# Fitting a nanobody to a PABC domain

A phenylalanine sits near the start of the target chain, on a helix facing the binder. The target is the PABC domain of the cytoplasmic and nuclear polyadenylate-binding protein of Neurospora crassa, and the binder is a 118-residue nanobody. Every structure and outcome here is a computed prediction, untested at the bench.

Target sequence: GSFLQAQLATTQDPQAQKQIIGENLFPKIQAIQPALAGKITGMLLEMDNAELINLFEDDNALNVKVQEALAVYDEYLK

Starting nanobody: ELQLVESGGGLVQAGGSLTVSCAASGRTISDFYLGWSRQAPGKERELVAVITIFGSASYADTVKGRFTISRDNAKNTLYLQMNSLKPEDTAMYYCAAEDAVDTDTEYWGQGTQVTVSG

Predicted complex (target, then binder):
Amino acid sequence: GSFLQAQLATTQDPQAQKQIIGENLFPKIQAIQPALAGKITGMLLEMDNAELINLFEDDNALNVKVQEALAVYDEYLK
Amino acid sequence: ELQLVESGGGLVQAGGSLTVSCAASGRTISDFYLGWSRQAPGKERELVAVITIFGSASYADTVKGRFTISRDNAKNTLYLQMNSLKPEDTAMYYCAAEDAVDTDTEYWGQGTQVTVSG
Repeated sequence: GSFLQAQLATTQDPQAQKQIIGENLFPKIQAIQPALAGKITGMLLEMDNAELINLFEDDNALNVKVQEALAVYDEYLK
Repeated sequence: ELQLVESGGGLVQAGGSLTVSCAASGRTISDFYLGWSRQAPGKERELVAVITIFGSASYADTVKGRFTISRDNAKNTLYLQMNSLKPEDTAMYYCAAEDAVDTDTEYWGQGTQVTVSG
């Protein structure tokens, strides 16, 4: 977790911080959903940065959000 | 288990340059965010440079523009090029790795001493 905090300290711009958080979440999301990691990461980045940091720190919470995003994606494709 | 060994430290004059290296073994570094930390006597350890698994580099303000972090996954090696060195850069420099998926898992080397005189 300390590497994420060091990266976030380089900027105060919330949108730049969101990109940093997305890059850090992507490997975790890819381990859960390899085929759709990019799409699911993009969907999750709509959340507030504070919530995204909580997901980064809590693997169970992240898994729940990934499954929720996948269900939304599947419904969209109907 | 990832093992990290630093090398390349030494004595250098202010204004000079030095490259330190970190050789990794046991696992490939491609799965890891990599970084350099430093610790001067009586000070807390400071993470001065980070490079992601995607190759994006971030630097502490105290070294930005003077230090360059790089990784060579084929050689399983991390580098820190240090230019325009100042006496305040004197520290033990540690290689660090954080697993990109299990971010609670971190590995550290034993360090290499960099001493800047003048």

Numbering runs sequentially along each chain, without an antibody scheme, and residues belong to the binder unless marked as the target's. At the outset, Y33, L47, V50, A96 and E98 surround that phenylalanine, target F3. Each round mutates the template, meaning the best design so far.

## Y59S and T103Y

Any binding penalty from Y59S with T103Y? Yes, a large one is predicted. In the template, T103 in CDR3 hydrogen-bonds to target G1 and K28 and rests against target F56, while Y59 in CDR2 only grazes target T10. The variant cannot be placed reliably. Tyrosine may be too bulky at 103, though the mutations are not tested apart.

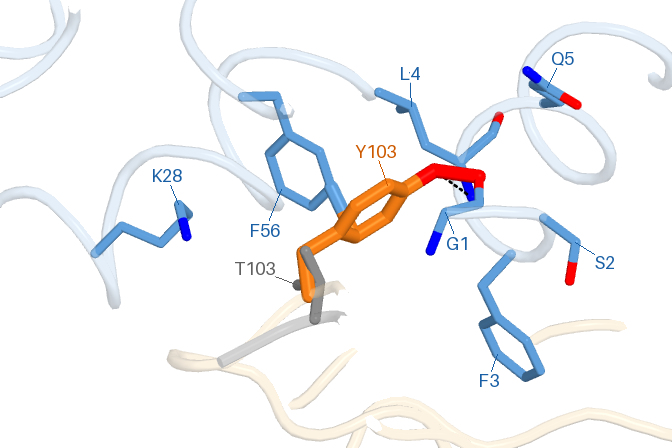
T103Y near target G1, K28 and F56, with the old side chain gray, the new one orange and target residues blue. The close-ups each come from a single predicted structure, whose polar contacts are dashed; the text goes by what most predictions agree on, which may be fewer bonds.

## A96Y and A100W

Good or bad for binding: A96Y with A100W? Very bad, the model says. These CDR3 alanines lie against target F3 and P27, respectively. No dependable complex emerges with the large rings, so perhaps one or both lack room.

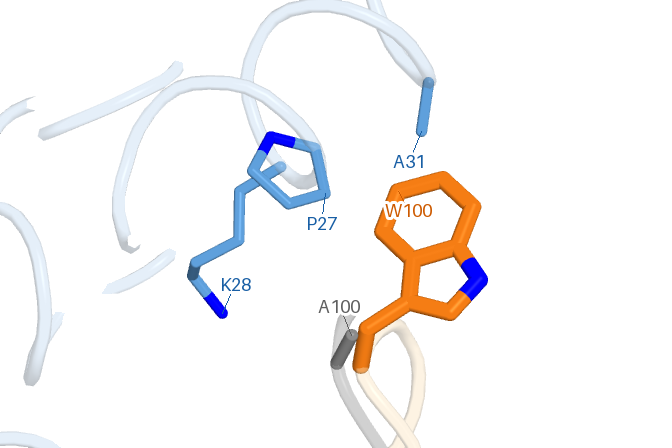
A100W beside target P27, K28 and A31.

## A96M, V101Y and E106H

Can you tell me whether A96M, V101Y and E106H improve or worsen binding? They greatly worsen it in the prediction. M96 still meets target F3. Y101 keeps target P27 and hydrogen-bonds to target Q30, but gives up valine's contact with target A31 and the backbone bond to target K28. H106 loses the hydrogen bond to target S2. New contacts, here and elsewhere, apparently fail to compensate.

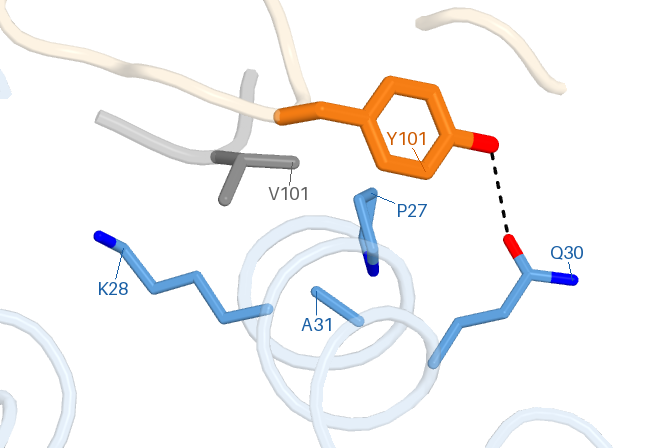
V101Y among target P27, K28, Q30 and A31.

## I53F and E106I

Can you tell me, please, whether binding gets worse or better with I53F and E106I? Much worse, the model expects. I53 in CDR2 had touched target P27, and E106 had bonded to target S2. Isoleucine cannot make that bond and phenylalanine may crowd the proline, but without a trustworthy structure the cause stays open.

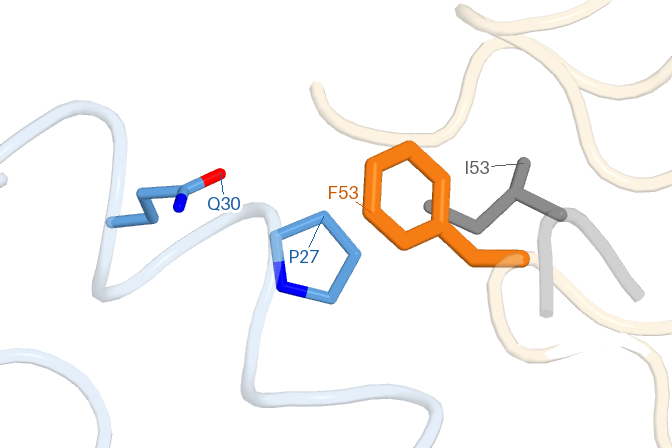
I53F near target P27 and Q30.

## G35W and E98I

Any cost to binding from G35W with E98I? Yes, a heavy predicted cost. G35 in CDR1 had skimmed target F3, while E98 lay against that ring and bonded to the backbone of target G1. The variant finds no convincing fit, possibly because tryptophan takes space the ring needs.

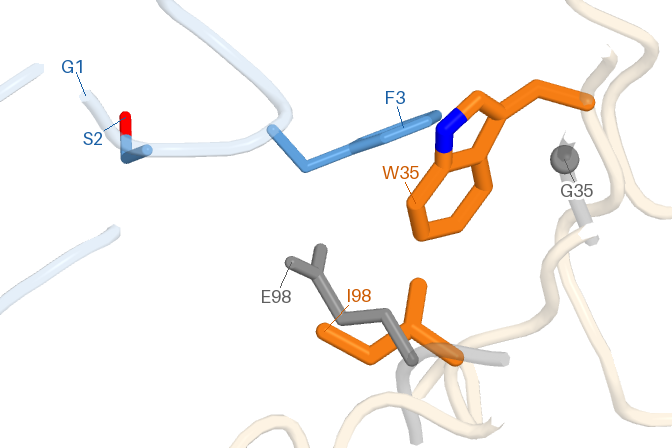
E98I and G35W around target G1, S2 and F3.

## V50T and A100Y

Good or bad for binding: V50T with A100Y? Bad, by a wide computed margin, and the binder's placement becomes uncertain. Threonine brings a polar hydroxyl where valine met target F3, and tyrosine adds bulk where alanine met target P27. Either could spoil a nonpolar contact.

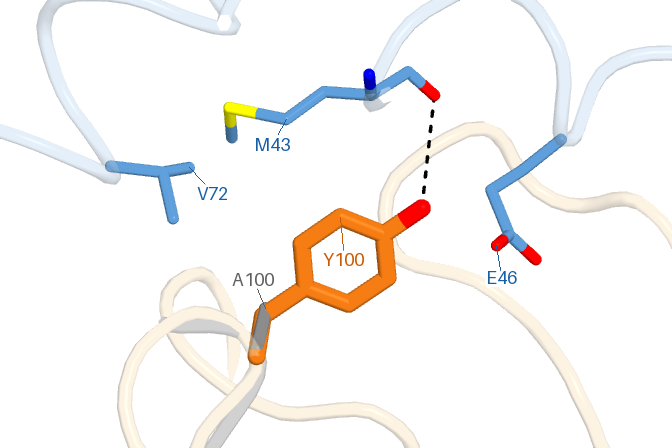
A100Y with target M43, E46 and V72, the old binder laid onto the new pose.

## Y33N, T103V and T105V

Do Y33N, T103V and T105V improve or worsen binding? They improve predicted binding, and all three enter the template. N33 in CDR1 keeps target F3 but drops tyrosine's contacts with target E23 and N24. V103 keeps target F56 but cannot hydrogen-bond to target K28. Position 105 has no steady partner before or after, and E106 lets go of target S2. These losses do not explain the gain.

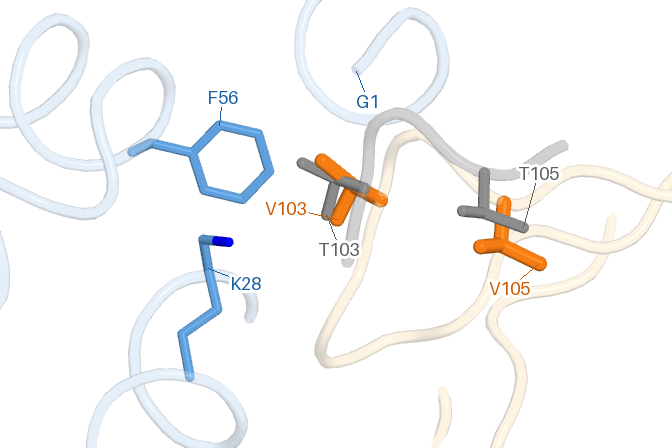
T103V and T105V with target G1, K28 and F56.

## N33H and L34M

Can you tell me, please, whether binding gets worse or better with N33H and L34M? Slightly better, by the prediction, so both are kept. Histidine meets target F3 as asparagine did, and position 34 still only brushes it. Elsewhere, E98 adds hydrogen bonds to the backbone of target S2 and F3, and E106 regains target S2, suggesting an indirect benefit through CDR3.

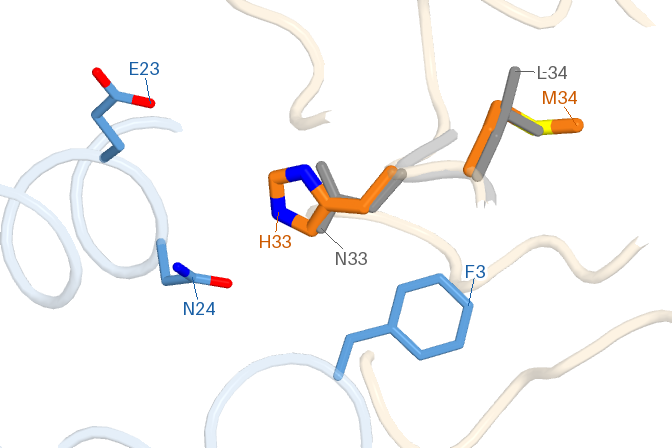
N33H and L34M near target F3, E23 and N24.

## Y59K and E98V

Any binding penalty from Y59K with E98V? None is predicted, and no bonus either, so the template stands. K59, like tyrosine, hardly reaches target T10. V98 loses glutamate's hydrogen bonds but nestles against target S2 and F3, while E106 picks up the backbone of target G1. These exchanges may roughly cancel.

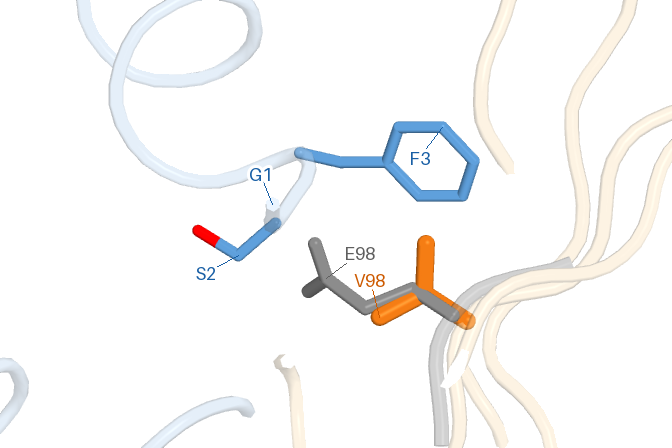
E98V beside target G1, S2 and F3.

## S58T and V103T

Good or bad for binding: S58T with V103T? Good, the model says, and both carry forward. T58 in CDR2 touches target Q7 as serine did, and the neighboring Y59 backbone gains a hydrogen bond to target T10. Threonine at 103 resembles valine in shape and keeps target F56, but its hydroxyl restores the bond to target K28. Either mutation could supply the gain.

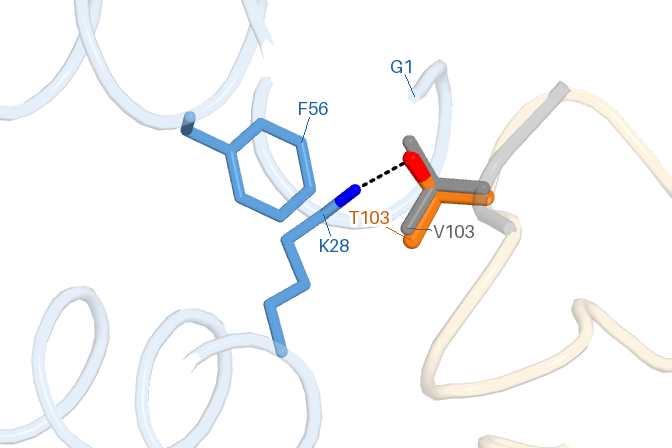
V103T among target G1, K28 and F56.

## V50L and T103Q

Can you tell me whether V50L and T103Q improve or worsen binding? Neither; the prediction looks neutral, and they are set aside. L50 retains target F3 and Q7. Q103 keeps the bonds to target G1 and K28 and adds one to the backbone of target F56. Framework L47, however, leaves target F3 and A6, which may offset that addition.

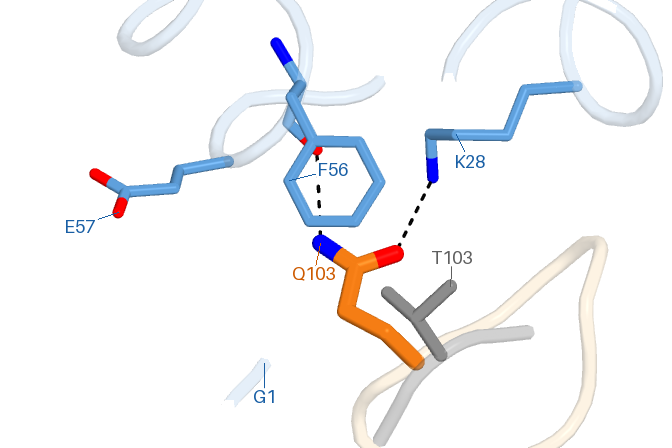
T103Q near target G1, K28, F56 and E57.

## F54R and S56K

Does binding get worse or better with F54R and S56K? Most likely neither, by the computation, so the template stays. In CDR2, R54 trades phenylalanine's packing against target E23 for a salt bridge and still touches target F26. K56 leans on target E23 but loses serine's hydrogen bond. Pairing charges may only repay the cost of pulling them from water.

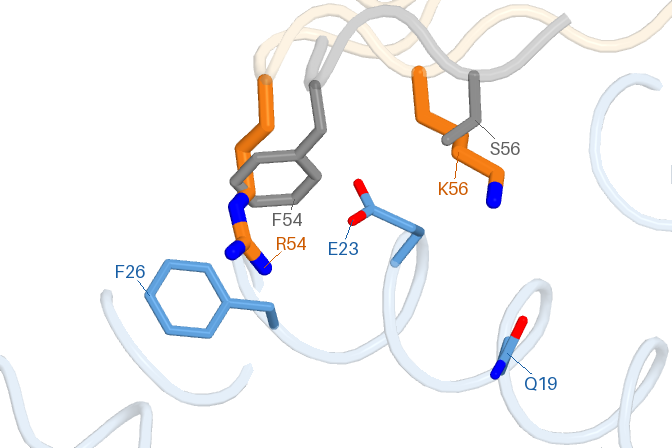
F54R and S56K beside target Q19, E23 and F26.

## T58S and E106I

Any penalty from T58S with E106I? None in modelled binding, but no bonus, and neither is kept. S58 still meets target Q7, although Y59 loses its bond to target T10. I106 gives up the bond to target S2. Those bonds therefore seem dispensable in this template.

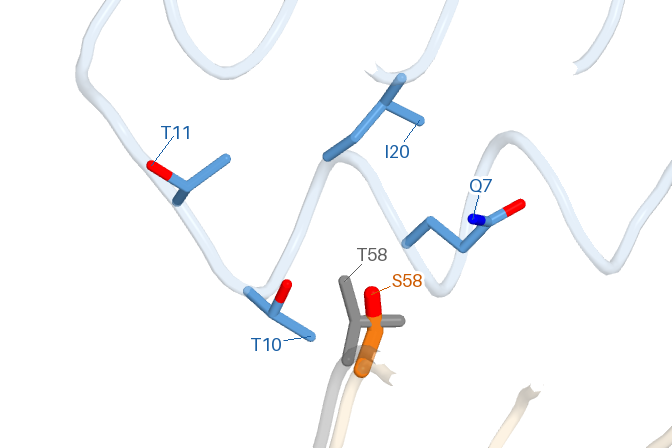
T58S near target Q7, T10, T11 and I20.

## H33Y, V50M and A97I

Good or bad for binding: H33Y, V50M and A97I? Very bad, as modelled. Y33 adds target N24 to its contact with target F3, M50 retains target F3 and Q7, and I97 loses alanine's faint touch on target F3. Both T52 and S56 lose hydrogen bonds to target E23, so the added bulk may shift CDR2.

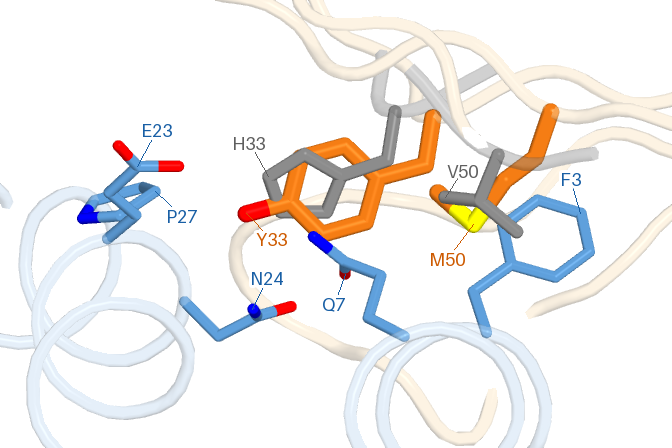
H33Y and V50M with target F3, Q7, E23 and N24.

## A97F and E98W

Do A97F and E98W improve or worsen binding? They are predicted to worsen it sharply. F97 finds no lasting partner, and W98 keeps target F3 but forfeits glutamate's bonds to the target backbone. Valine lost those bonds in a neutral round, so bulk at one or both positions is the likelier problem.

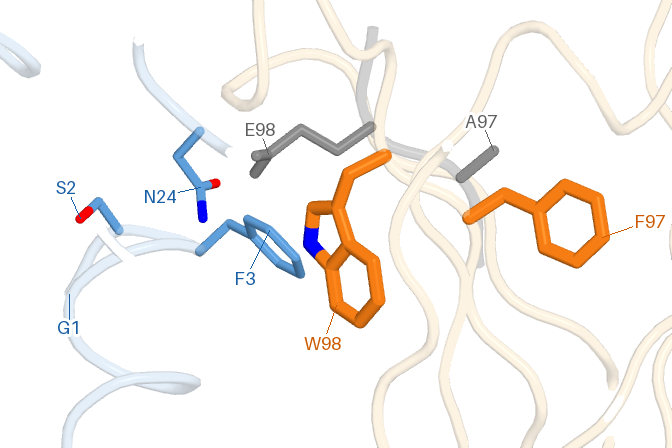
E98W and A97F near target G1, S2, F3 and N24.

## M34F, V50L and E98N

Can you tell me, please, whether binding gets worse or better with M34F, V50L and E98N? Far worse, the model expects. F34 remains marginal to target F3, L50 keeps valine's partners, and N98 touches target F3 without the backbone bonds. L47 leaves target F3 and A6, but that also happened in the neutral V50L round, so suspicion falls on the other mutations or the combination.

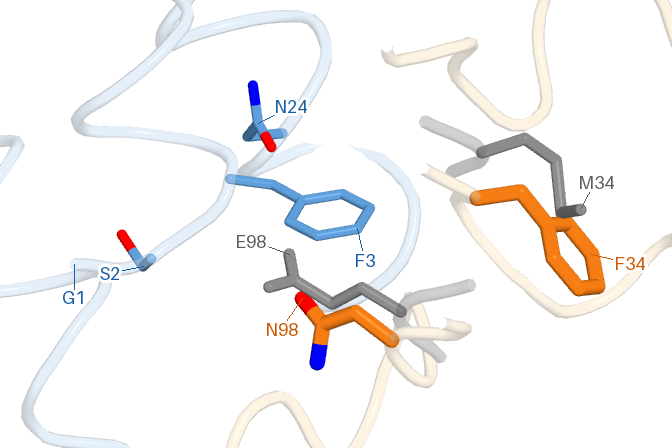
E98N and M34F with target G1, S2, F3 and N24.

## M34L, F54G and E98Y

Any binding penalty from M34L, F54G and E98Y? Yes, a severe one is predicted. L34 still just grazes target F3, and Y98 meets that ring but loses the backbone bonds. Glycine at 54 removes the side chain that covered target E23 and F26. Lost packing there and crowding at 98 are both plausible causes.

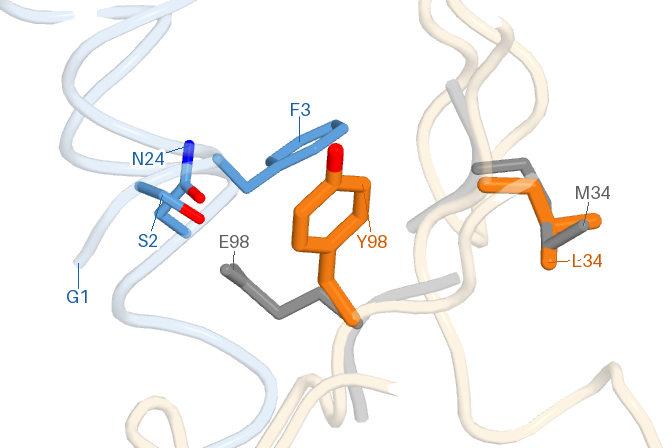
E98Y and M34L around target G1, S2, F3 and N24.

## What this target wants

The best design overall is the template left by S58T and V103T. It differs from the start by Y33H, L34M, S58T and T105V, has a confidently modelled interface, and is predicted to bind far better.

Final nanobody: ELQLVESGGGLVQAGGSLTVSCAASGRTISDFHMGWSRQAPGKERELVAVITIFGSATYADTVKGRFTISRDNAKNTLYLQMNSLKPEDTAMYYCAAEDAVDTDVEYWGQGTQVTVSG

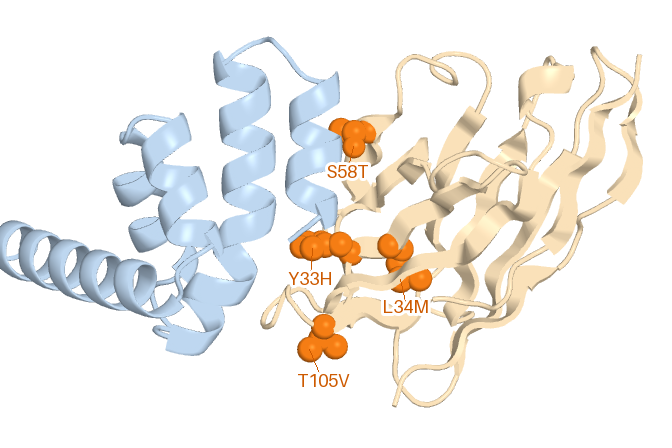
The whole final complex, with the target pale blue, the binder pale orange and the side chains that differ from the start as orange spheres.

The predictions favor a close enclosure of target F3 by H33, L47, V50, A96 and E98, mostly through modest nonpolar side chains. Glutamate suits 98, probably because the start of the target helix exposes backbone hydrogen-bond donors, though valine is tolerated in one combination.

Beyond that pocket, they favor nonpolar I53, A100 and V101 against target P27, and a side chain at 54 long enough to reach target E23 and F26. The hydroxyls of T52 and S56 bond to target E23, and T58 lies against target Q7. At 103, threonine offers both a hydrogen bond to target K28 and packing against target F56.

They disfavor combinations that put large aromatic rings at 35, 96 to 98, 100, 101 or 103, or strip the side chain from 54. Those mutations always come with others, so each warning is an inference. Extra contacts alone are no promise of better predicted binding.